Student: The target is a YraN family protein from an unclassified Acidimicrobium, possibly just one domain of it: MVARNFRSKRGELDVVLIHGTVLVVCEVKARANNAFGFAAEAVTPAKQVKVRRATFDFVEHLRAHDAALHARIRSTRFDVATITGVQLEVLSNAF

The starting binder is an antibody Fv, numbered sequentially along each chain: VH: EVQLVESGGGLVQPGGSLRLSCAASGFDFEEDSMSWVRQAPGKGPEWVANIMPSGSNKHYVDSVKGRFTISRDNAKNSLYLQMNSLRAEDTAVYYCARIEQIIGMLDYWGQGTLVTVSS VL: DIQMTQSPSSLSASVGDRVTVTCRASEFIDNDVNWYQQKPGKAPKVLIYATSYLWSGVPSRFSGSGSGTDFTLTISSLQPEDFATYYCQQYLGPPYTFGQGTKLEIK

Computed backbone of the complex, before any changes:
């Protein structure tokens, strides 16, 4: 794990990981009920914009403060993790 | 060296079908989002579709929804565009491009393949 | 859909001139603009991303600025290889629309 709860003026990132050369930005959703039909647990377009902008700011932060880690990143992936009670569902490449 | 090579363009009648292919090399294709972009003669580029690394989560410009399907085969490092119900306004050079996922930047483009739709 | 309107549609300039191309978005897009250069018979190439960041290998005579809805690409001292068509592109979200282009010609 590279970061948790990163904040910039333009948005927030819940969890940031690096897997090999891939920066993985994961939105984490916790839900209180077992609502049916959440296979398409989509991040809204407005939230996607904020996440992408905050990710840009995070990568620029790395360029300024950890050039070696920044140079390692060759691509970015946006995932969604949904926690419903004791269940965890991860949608890779959600957006 | 990144290379994207399109193929499958040609002359087709309105209502016809074509399948475009794009062979990718020089990068980890399976980890990158890919896009098709077209450019009609004398016009600016028009983004057509993109597809996430896993092959899930696809987006299309409204004018092609229901007629075009973007797909990929990561084992073959290949991107595809199935074009059905072709119209004259689909006439363009079609480019395969890599799309950067944070800022929608099309950082590598192929040479393009010409699709002509006319009677 | 967000429309990107470029101005001027074409212009003529001499080597050594300072050139400015503008791009206007039909709605607020903050700084979500990339710029591309295209030469005849070739695919576009990215020049500038996120309004003002130079892509790798792009000469420092290229710069970008703007925010909100109004954006500019500037070439500080025009070189022979800069005669091309320039496009802006918004990336707020799909469809990722391009401007109609500004053609830069030798005077």
């Amino acid at each position: 794990m590279v970061a948790r709860n990163f904040r910039s003026k333009r948005g927030e990132l819940d969890v940031v990981l690096i897997h090999g050369t891939v920066l993985v930005v994961c939105e984490v959703k916790a839900r209180a009920n077992n609502a049916f039909g959440f296979a398409a647990e989509a991040v809204t377009p407005a939230k996607q914009v904020k996440v992408r902008r905050a990710t840009f700011d995070f990568v620029e932060h790395l360029r300024a403060h950890d050039a070696a880690l920044h140079a390692r990143i060759r691509s970015t992936r946006f995932d969604v993790a949904t926690i419903t009670g004791v269940q965890l569902e991860v949608l890779s490449n959600a957006f | 060296e990144v290379q994207l090579v399109e193929s499958g363009g040609g002359l087709v009648q309105p209502g016809g079908s074509l399948r475009l292919s794009c062979a990718a090399s020089g990068f980890d294709f399976e980890e990158d989002s890919m896009s098709w972009v077209r450019q009609a003669p004398g016009k600016g580029p028009e983004w057509v579709a993109n597809i996430m690394p896993s092959g899930s989560n696809k987006h299309y410009v409204d004018s092609v929804k229901g007629r075009f399907t973007i797909s990929r085969d990561n084992a073959k490092n290949s991107l595809y565009l199935q074009m059905n119900s072709l119209r004259a306004e689909d006439t363009a050079v079609y480019y395969c491009a890599r799309i950067e996922q944070i800022i929608g930047m099309l950082d590598y483009w192929g040479q393009g393949t010409l699709v002509t739709v006319s009677s | 859909d967000i429309q990107m309107t470029q101005s001027p549609s074409s212009l003529s300039a001499s080597v050594g001139d300072r050139v400015t191309v503008t791009c206007r978005a039909s709605e607020f897009i903050d700084n979500d603009v990339n710029w591309y250069q295209q030469k005849p018979g070739k695919a576009p190439k990215v020049l500038i991303y996120a309004t003002s960041y130079l892509w790798s290998g792009v000469p420092s005579r290229f710069s970008g600025s703007g925010s909100g809805t109004d954006f500019t690409l500037t070439i500080s001292s025009l070189q022979p290889e800069d005669f091309a068509t320039y496009y802006c592109q918004q990336y707020l979200g799909p469809p990722y629309t391009f401007g109609q282009g500004t053609k830069l010609e030798i005077k």

How does it sit?

Tutor: Every structure and binding outcome here is computed, not measured. Heavy-chain Q101, I102 and I103, in CDR-H3, meet the target's helical R52, T55 and F56 and its strand residue T76. Heavy-chain CDR-H2 reaches the target loop from N93 to F95. Light-chain Y49, A50 and Y53 gather around target F56, light-chain L92 covers target V49, and light-chain D30 and D32 form salt bridges with target R10 and R53, respectively.

Student: What does light-chain D32E/Y49F do?

Tutor: It is predicted to destabilize the complex severely, and no reliable pose emerges. Lengthening the acid may spoil its salt bridge with target R53, or the lost tyrosine hydroxyl may matter beside target F56.

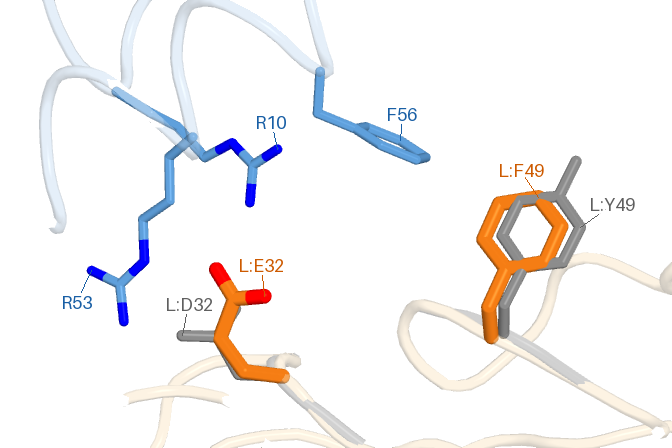
Light-chain D32E/Y49F is overlaid on the earlier pose near target R10, R53 and F56, with old side chains gray, new ones orange and target residues blue. Only one of the repeated predictions is pictured each time, with dashes for its possible hydrogen bonds; the text goes by what most predictions agree on, which may be fewer bonds.

Student: And heavy-chain N57W with light-chain I29Q?

Tutor: This mutant is far less likely to bind, by the model, and its placement is uncertain. Tryptophan may not reproduce the asparagine's hydrogen bond to the target A94 backbone. The isoleucine only grazes target R53, but could support CDR-L1.

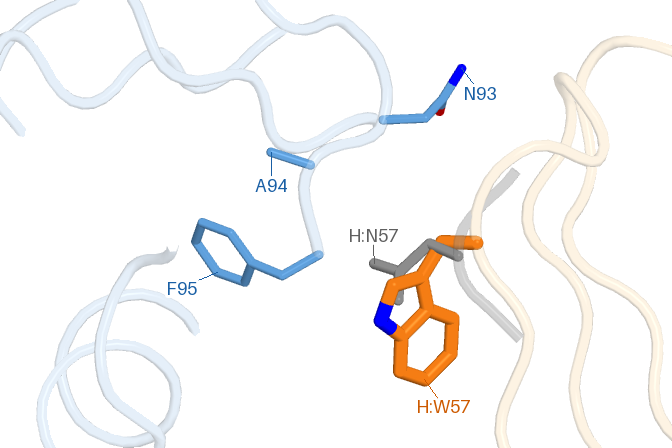
Heavy-chain N57W is overlaid on the earlier pose near target N93, A94 and F95.

Student: What about heavy-chain E100W with light-chain A50P?

Tutor: Strong destabilization is predicted, with no dependable pose. The glutamate only brushes target T76, and the alanine lies against target F56. A bulky ring could crowd CDR-H3, or proline could distort CDR-L2.

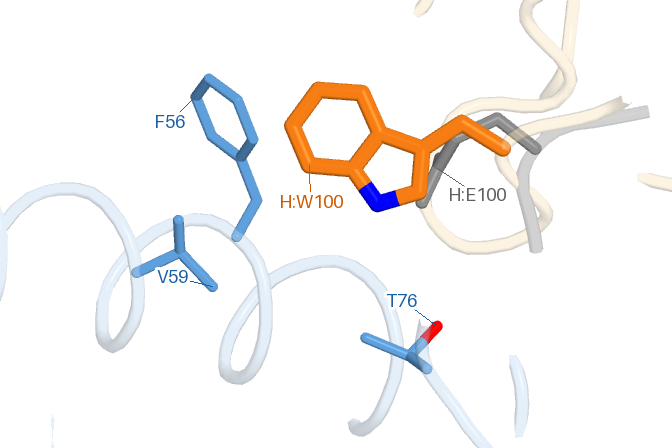
Heavy-chain E100W is shown with target F56, V59 and T76.

Student: How does heavy-chain I102L/G104L fare?

Tutor: It is more likely to bind, by the model, and becomes the best design so far. Heavy-chain L102 keeps target T55 and F56 while trading T76 for R52, which heavy-chain L104 also contacts, unlike the glycine. Heavy-chain Q101 gains packing with target F78 and a hydrogen bond to the F95 backbone. The leucines plausibly cover the arginine's hydrocarbon stem, though neither earns separate credit.

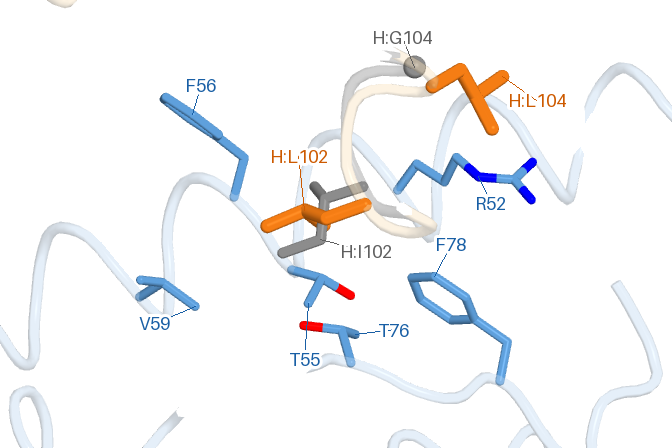
Heavy-chain I102L/G104L is shown with target R52, T55, F56, V59, T76 and F78.

Student: From that design, what about heavy-chain P53A with light-chain Y53R?

Tutor: The pair is predicted to destabilize the complex. Alanine still meets target N93. The arginine replaces tyrosine's packing against target F56 and E60 with a salt bridge to E60, but nears the positively charged target R63. Heavy-chain L102 also loses target R52.

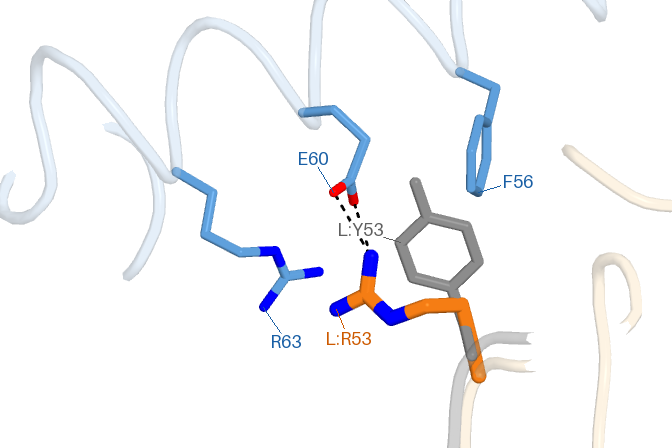
Light-chain Y53R is shown with target F56, E60 and R63.

Student: And heavy-chain E31H with light-chain N31W?

Tutor: By the model, binding is much less likely. The glutamate's hydrogen bond to target N93 gives way to glancing contacts with R77 and N93. Tryptophan leans on target R10 and F56, where asparagine only skims R10, yet heavy-chain L102 loses target R52. Added bulk need not improve fit.

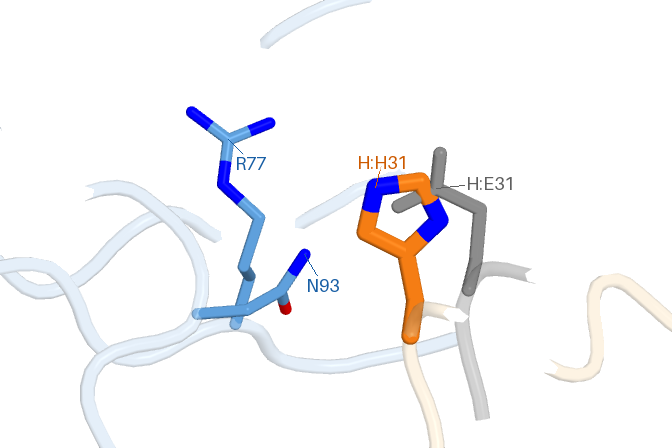
Heavy-chain E31H is shown with target R77 and N93.

Student: What happens with heavy-chain M105L and light-chain V33L?

Tutor: Predicted stability is essentially unchanged, so the mutant is not kept. Neither position contacts the target steadily before or after, which may explain the tolerance.

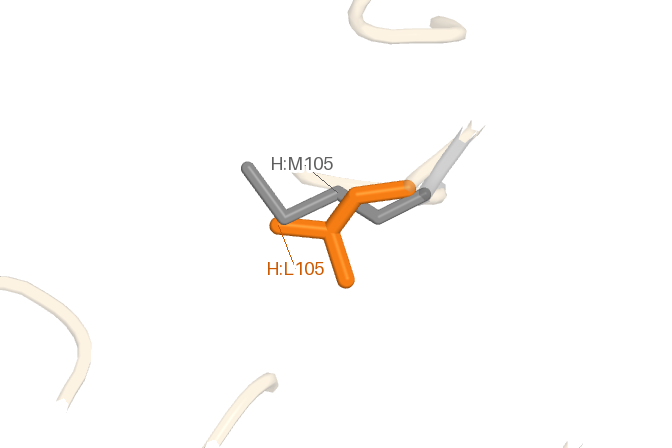
Heavy-chain M105L is shown, with no target residue close enough to draw.

Student: And heavy-chain E31D with light-chain Y53R?

Tutor: This mutant is predicted to destabilize the complex greatly. The shorter acid loses the hydrogen bond to target N93, while the arginine again pairs with target E60 near R63. Both mutants at heavy-chain 31 lose that bond, suggesting it helps, but each carries another mutation.

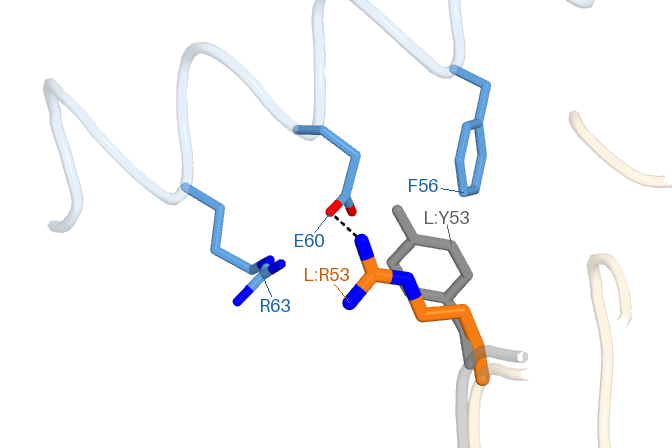
Light-chain Y53R is shown beside target F56, E60 and R63.

Student: What about heavy-chain L102F with light-chain D30Q?

Tutor: Binding becomes far less likely, by the model, which cannot settle on a pose. Phenylalanine may overfill the leucine's space among target R52, T55 and F56, and neutral glutamine cannot keep the aspartate's salt bridges to target R10 and R53.

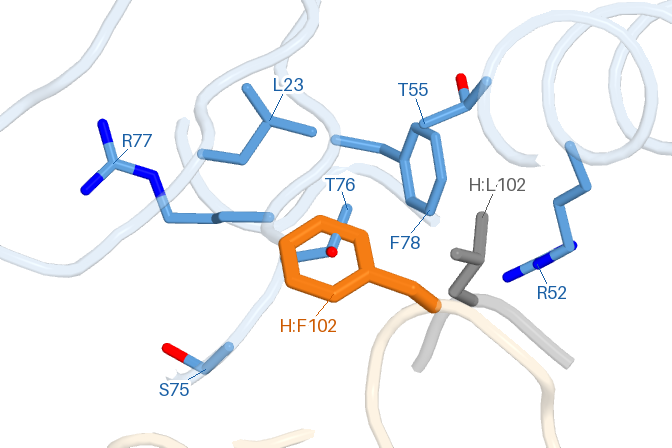
Heavy-chain L102F is overlaid on the earlier pose near target R52, T55, T76 and F78.

Student: And heavy-chain D28I/I103F?

Tutor: It is predicted to stabilize the complex and is now the best design so far. Heavy-chain 103 still rests against target F56, perhaps with better aromatic packing. Heavy-chain 28 has no steady target contact either way, but an indirect contribution remains possible.

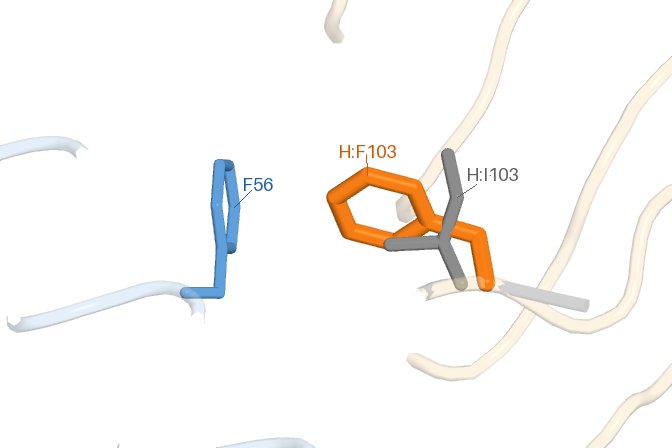
Heavy-chain I103F is shown with target F56.

Student: Building on that, what does heavy-chain P53Q/L102W do?

Tutor: The mutant is much less likely to bind, by the model, and has no trustworthy pose. Tryptophan may be too large for the leucine's place against target R52 and T55, and losing proline may loosen CDR-H2 beside target N93.

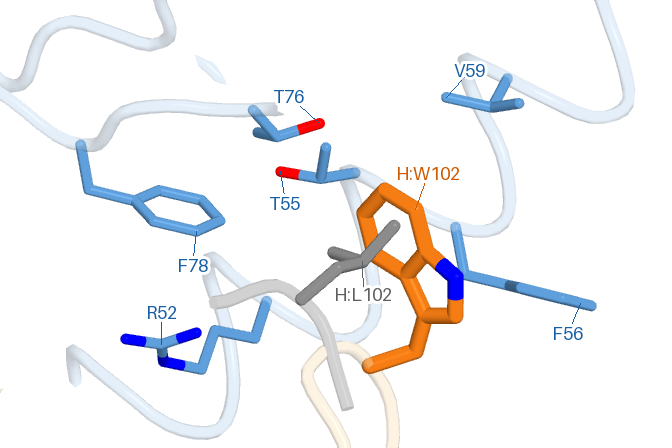
Heavy-chain L102W is shown with target R52, T55, F56, V59, T76 and F78.

Student: And heavy-chain P53H/F103E?

Tutor: The prediction is severe destabilization, with the pose unresolved. Proline's contact with target N93 is at risk again, and a charged carboxylate is probably a poor partner for target F56.

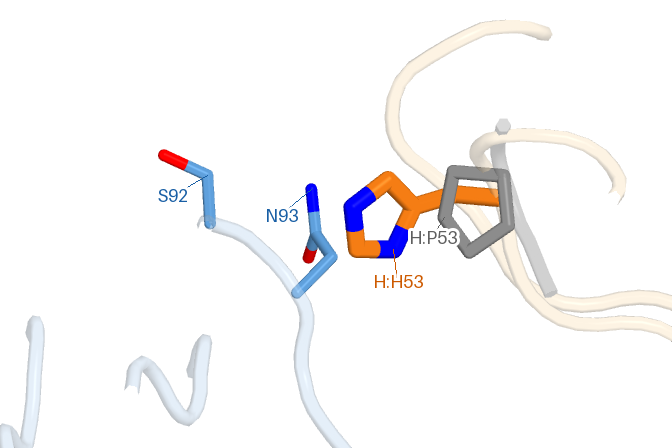
Heavy-chain P53H is overlaid on the earlier pose near target S92 and N93.

Student: How about heavy-chain Q101F with light-chain L92I?

Tutor: By the model, it is far less likely to bind, and no clear arrangement emerges. The glutamine hydrogen-bonds to target R52 through its own backbone, lies against F78 and hydrogen-bonds to the F95 backbone. Phenylalanine's side chain cannot supply that last bond. Isoleucine's different branching could also disturb the contact with target V49.

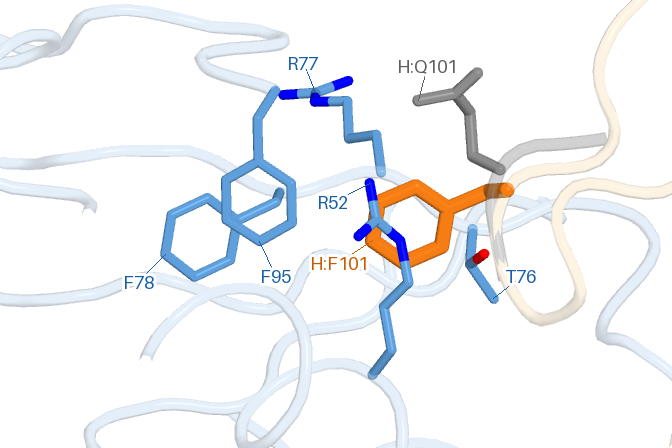
Heavy-chain Q101F is shown with target R52, T76, R77, F78 and F95.

Student: And heavy-chain L102E/F103M?

Tutor: It is predicted to destabilize the complex sharply, leaving the pose in doubt. Glutamate may bury a charge where leucine meets target R52 and T55, while methionine removes the ring beside target F56.

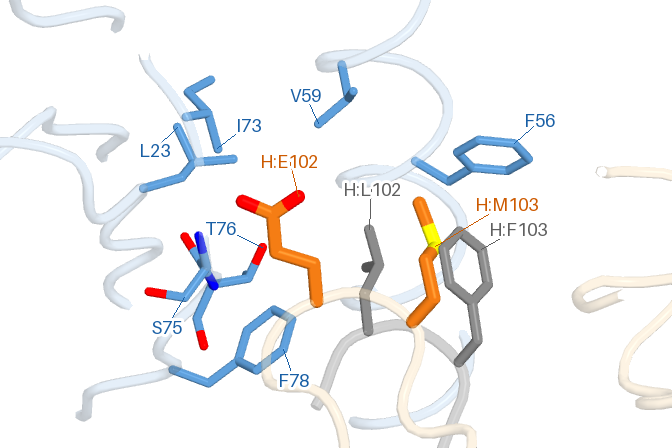
Heavy-chain L102E/F103M is overlaid on the earlier pose near target F56, V59, T76 and F78.

Student: What of heavy-chain Q101L/L104Q?

Tutor: Binding is much less likely, by the model. Heavy-chain L101 keeps target F78 but loses both hydrogen bonds, and heavy-chain Q104 scarcely reaches target R52. Heavy-chain N57 gains a bond to the target A94 backbone, apparently too little compensation. The polar and nonpolar side chains seem better in their previous places.

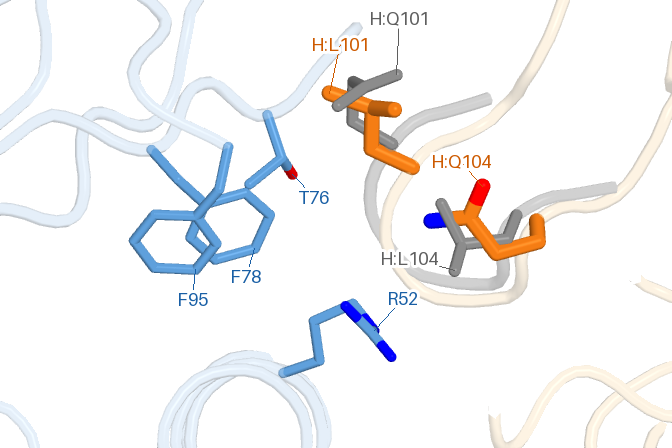
Heavy-chain Q101L/L104Q is shown with target R52, T76, F78 and F95.

Student: And heavy-chain F103L with light-chain I29L?

Tutor: This mutant is about as likely to bind, by the model, and is not carried forward. Heavy-chain L103 still covers target F56, so a ring seems optional. Light-chain 29 loses its faint contact with target R53, while light-chain N31 gains a hydrogen bond to target R10.

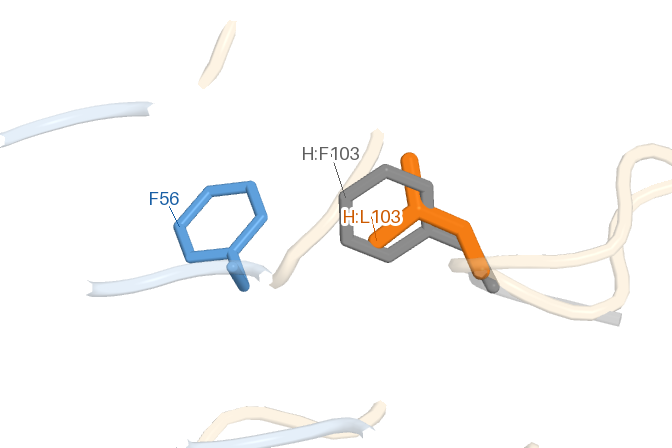
Heavy-chain F103L is shown with target F56.

Student: What does light-chain Y53R/W55Q do?

Tutor: It is predicted to stabilize the complex, making it the best design so far. The arginine keeps tyrosine's contact with target F56 and adds a salt bridge to E60, despite nearby R63. Light-chain 55 has no steady target contact before or after. Heavy-chain L102 gains target T76, and light-chain N31 hydrogen-bonds to target R10. Earlier Y53R mutants lacked that arginine's F56 contact, but their companion mutations and background also differed, so arginine alone cannot take the credit.

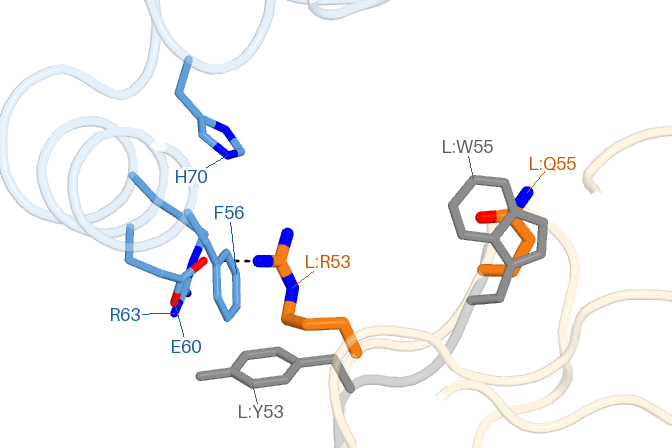
Light-chain Y53R/W55Q is shown with target F56, E60, R63 and H70.

Student: On that background, what about light-chain N31Y/L92F?

Tutor: Strong destabilization is predicted. Tyrosine loses the hydrogen bond to target R10, and phenylalanine shifts from target V49 to R53. Light-chain D30 loses its packing against target R53, and heavy-chain L102 loses target T76, suggesting that the rings displace useful contacts.

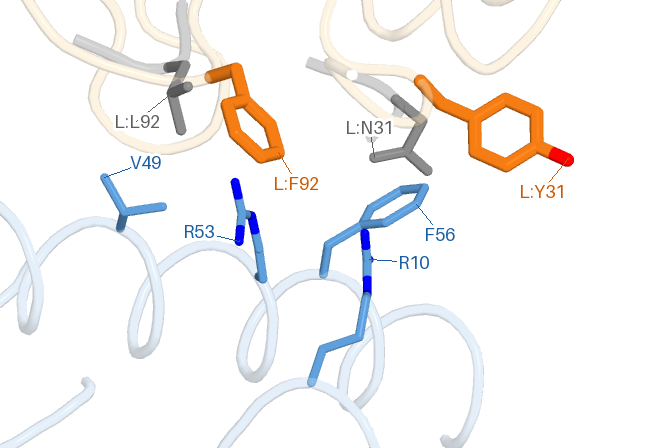
Light-chain N31Y/L92F is shown with target R10, V49, R53 and F56.

Student: Which design is best overall?

Tutor: The one carrying heavy-chain D28I/I102L/I103F/G104L and light-chain Y53R/W55Q. By the model, it is far more likely to bind than the start, and its interface is confidently predicted: VH: EVQLVESGGGLVQPGGSLRLSCAASGFIFEEDSMSWVRQAPGKGPEWVANIMPSGSNKHYVDSVKGRFTISRDNAKNSLYLQMNSLRAEDTAVYYCARIEQLFLMLDYWGQGTLVTVSS VL: DIQMTQSPSSLSASVGDRVTVTCRASEFIDNDVNWYQQKPGKAPKVLIYATSRLQSGVPSRFSGSGSGTDFTLTISSLQPEDFATYYCQQYLGPPYTFGQGTKLEIK

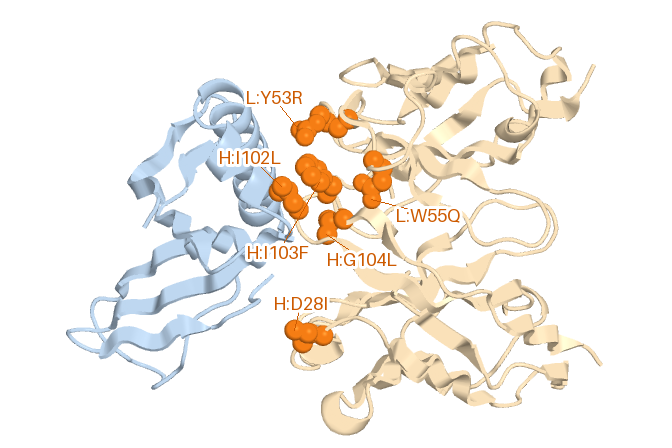
The final complex shows the target in pale blue, the binder in pale orange and the changed side chains as orange spheres.

Student: So what does this target want from a binder?

Tutor: The predictions favor a closely fitted CDR-H3. Heavy-chain 101 suits glutamine, which hydrogen-bonds to target R52 and F95 while lying against F78. Leucines at heavy-chain 102 and 104 cover target R52, and phenylalanine or leucine at heavy-chain 103 covers target F56. Heavy-chain M52 and P53 hold the target loop around N93.

Light-chain D30 and D32 supply acids for target R10 and R53, helped by light-chain N31. Light-chain L92 fits target V49, and a small light-chain A50 sits beside target F56. Arginine at light-chain 53 can pair with target E60, but is favored only in the mutant that also has light-chain W55Q.

The predictions argue against aromatic rings at heavy-chain 101 and 102 or light-chain 31 and 92, acids at heavy-chain 102 and 103, and giving up hydrogen bonds or salt bridges for bulk. Because the mutations come in pairs, these preferences remain inferences.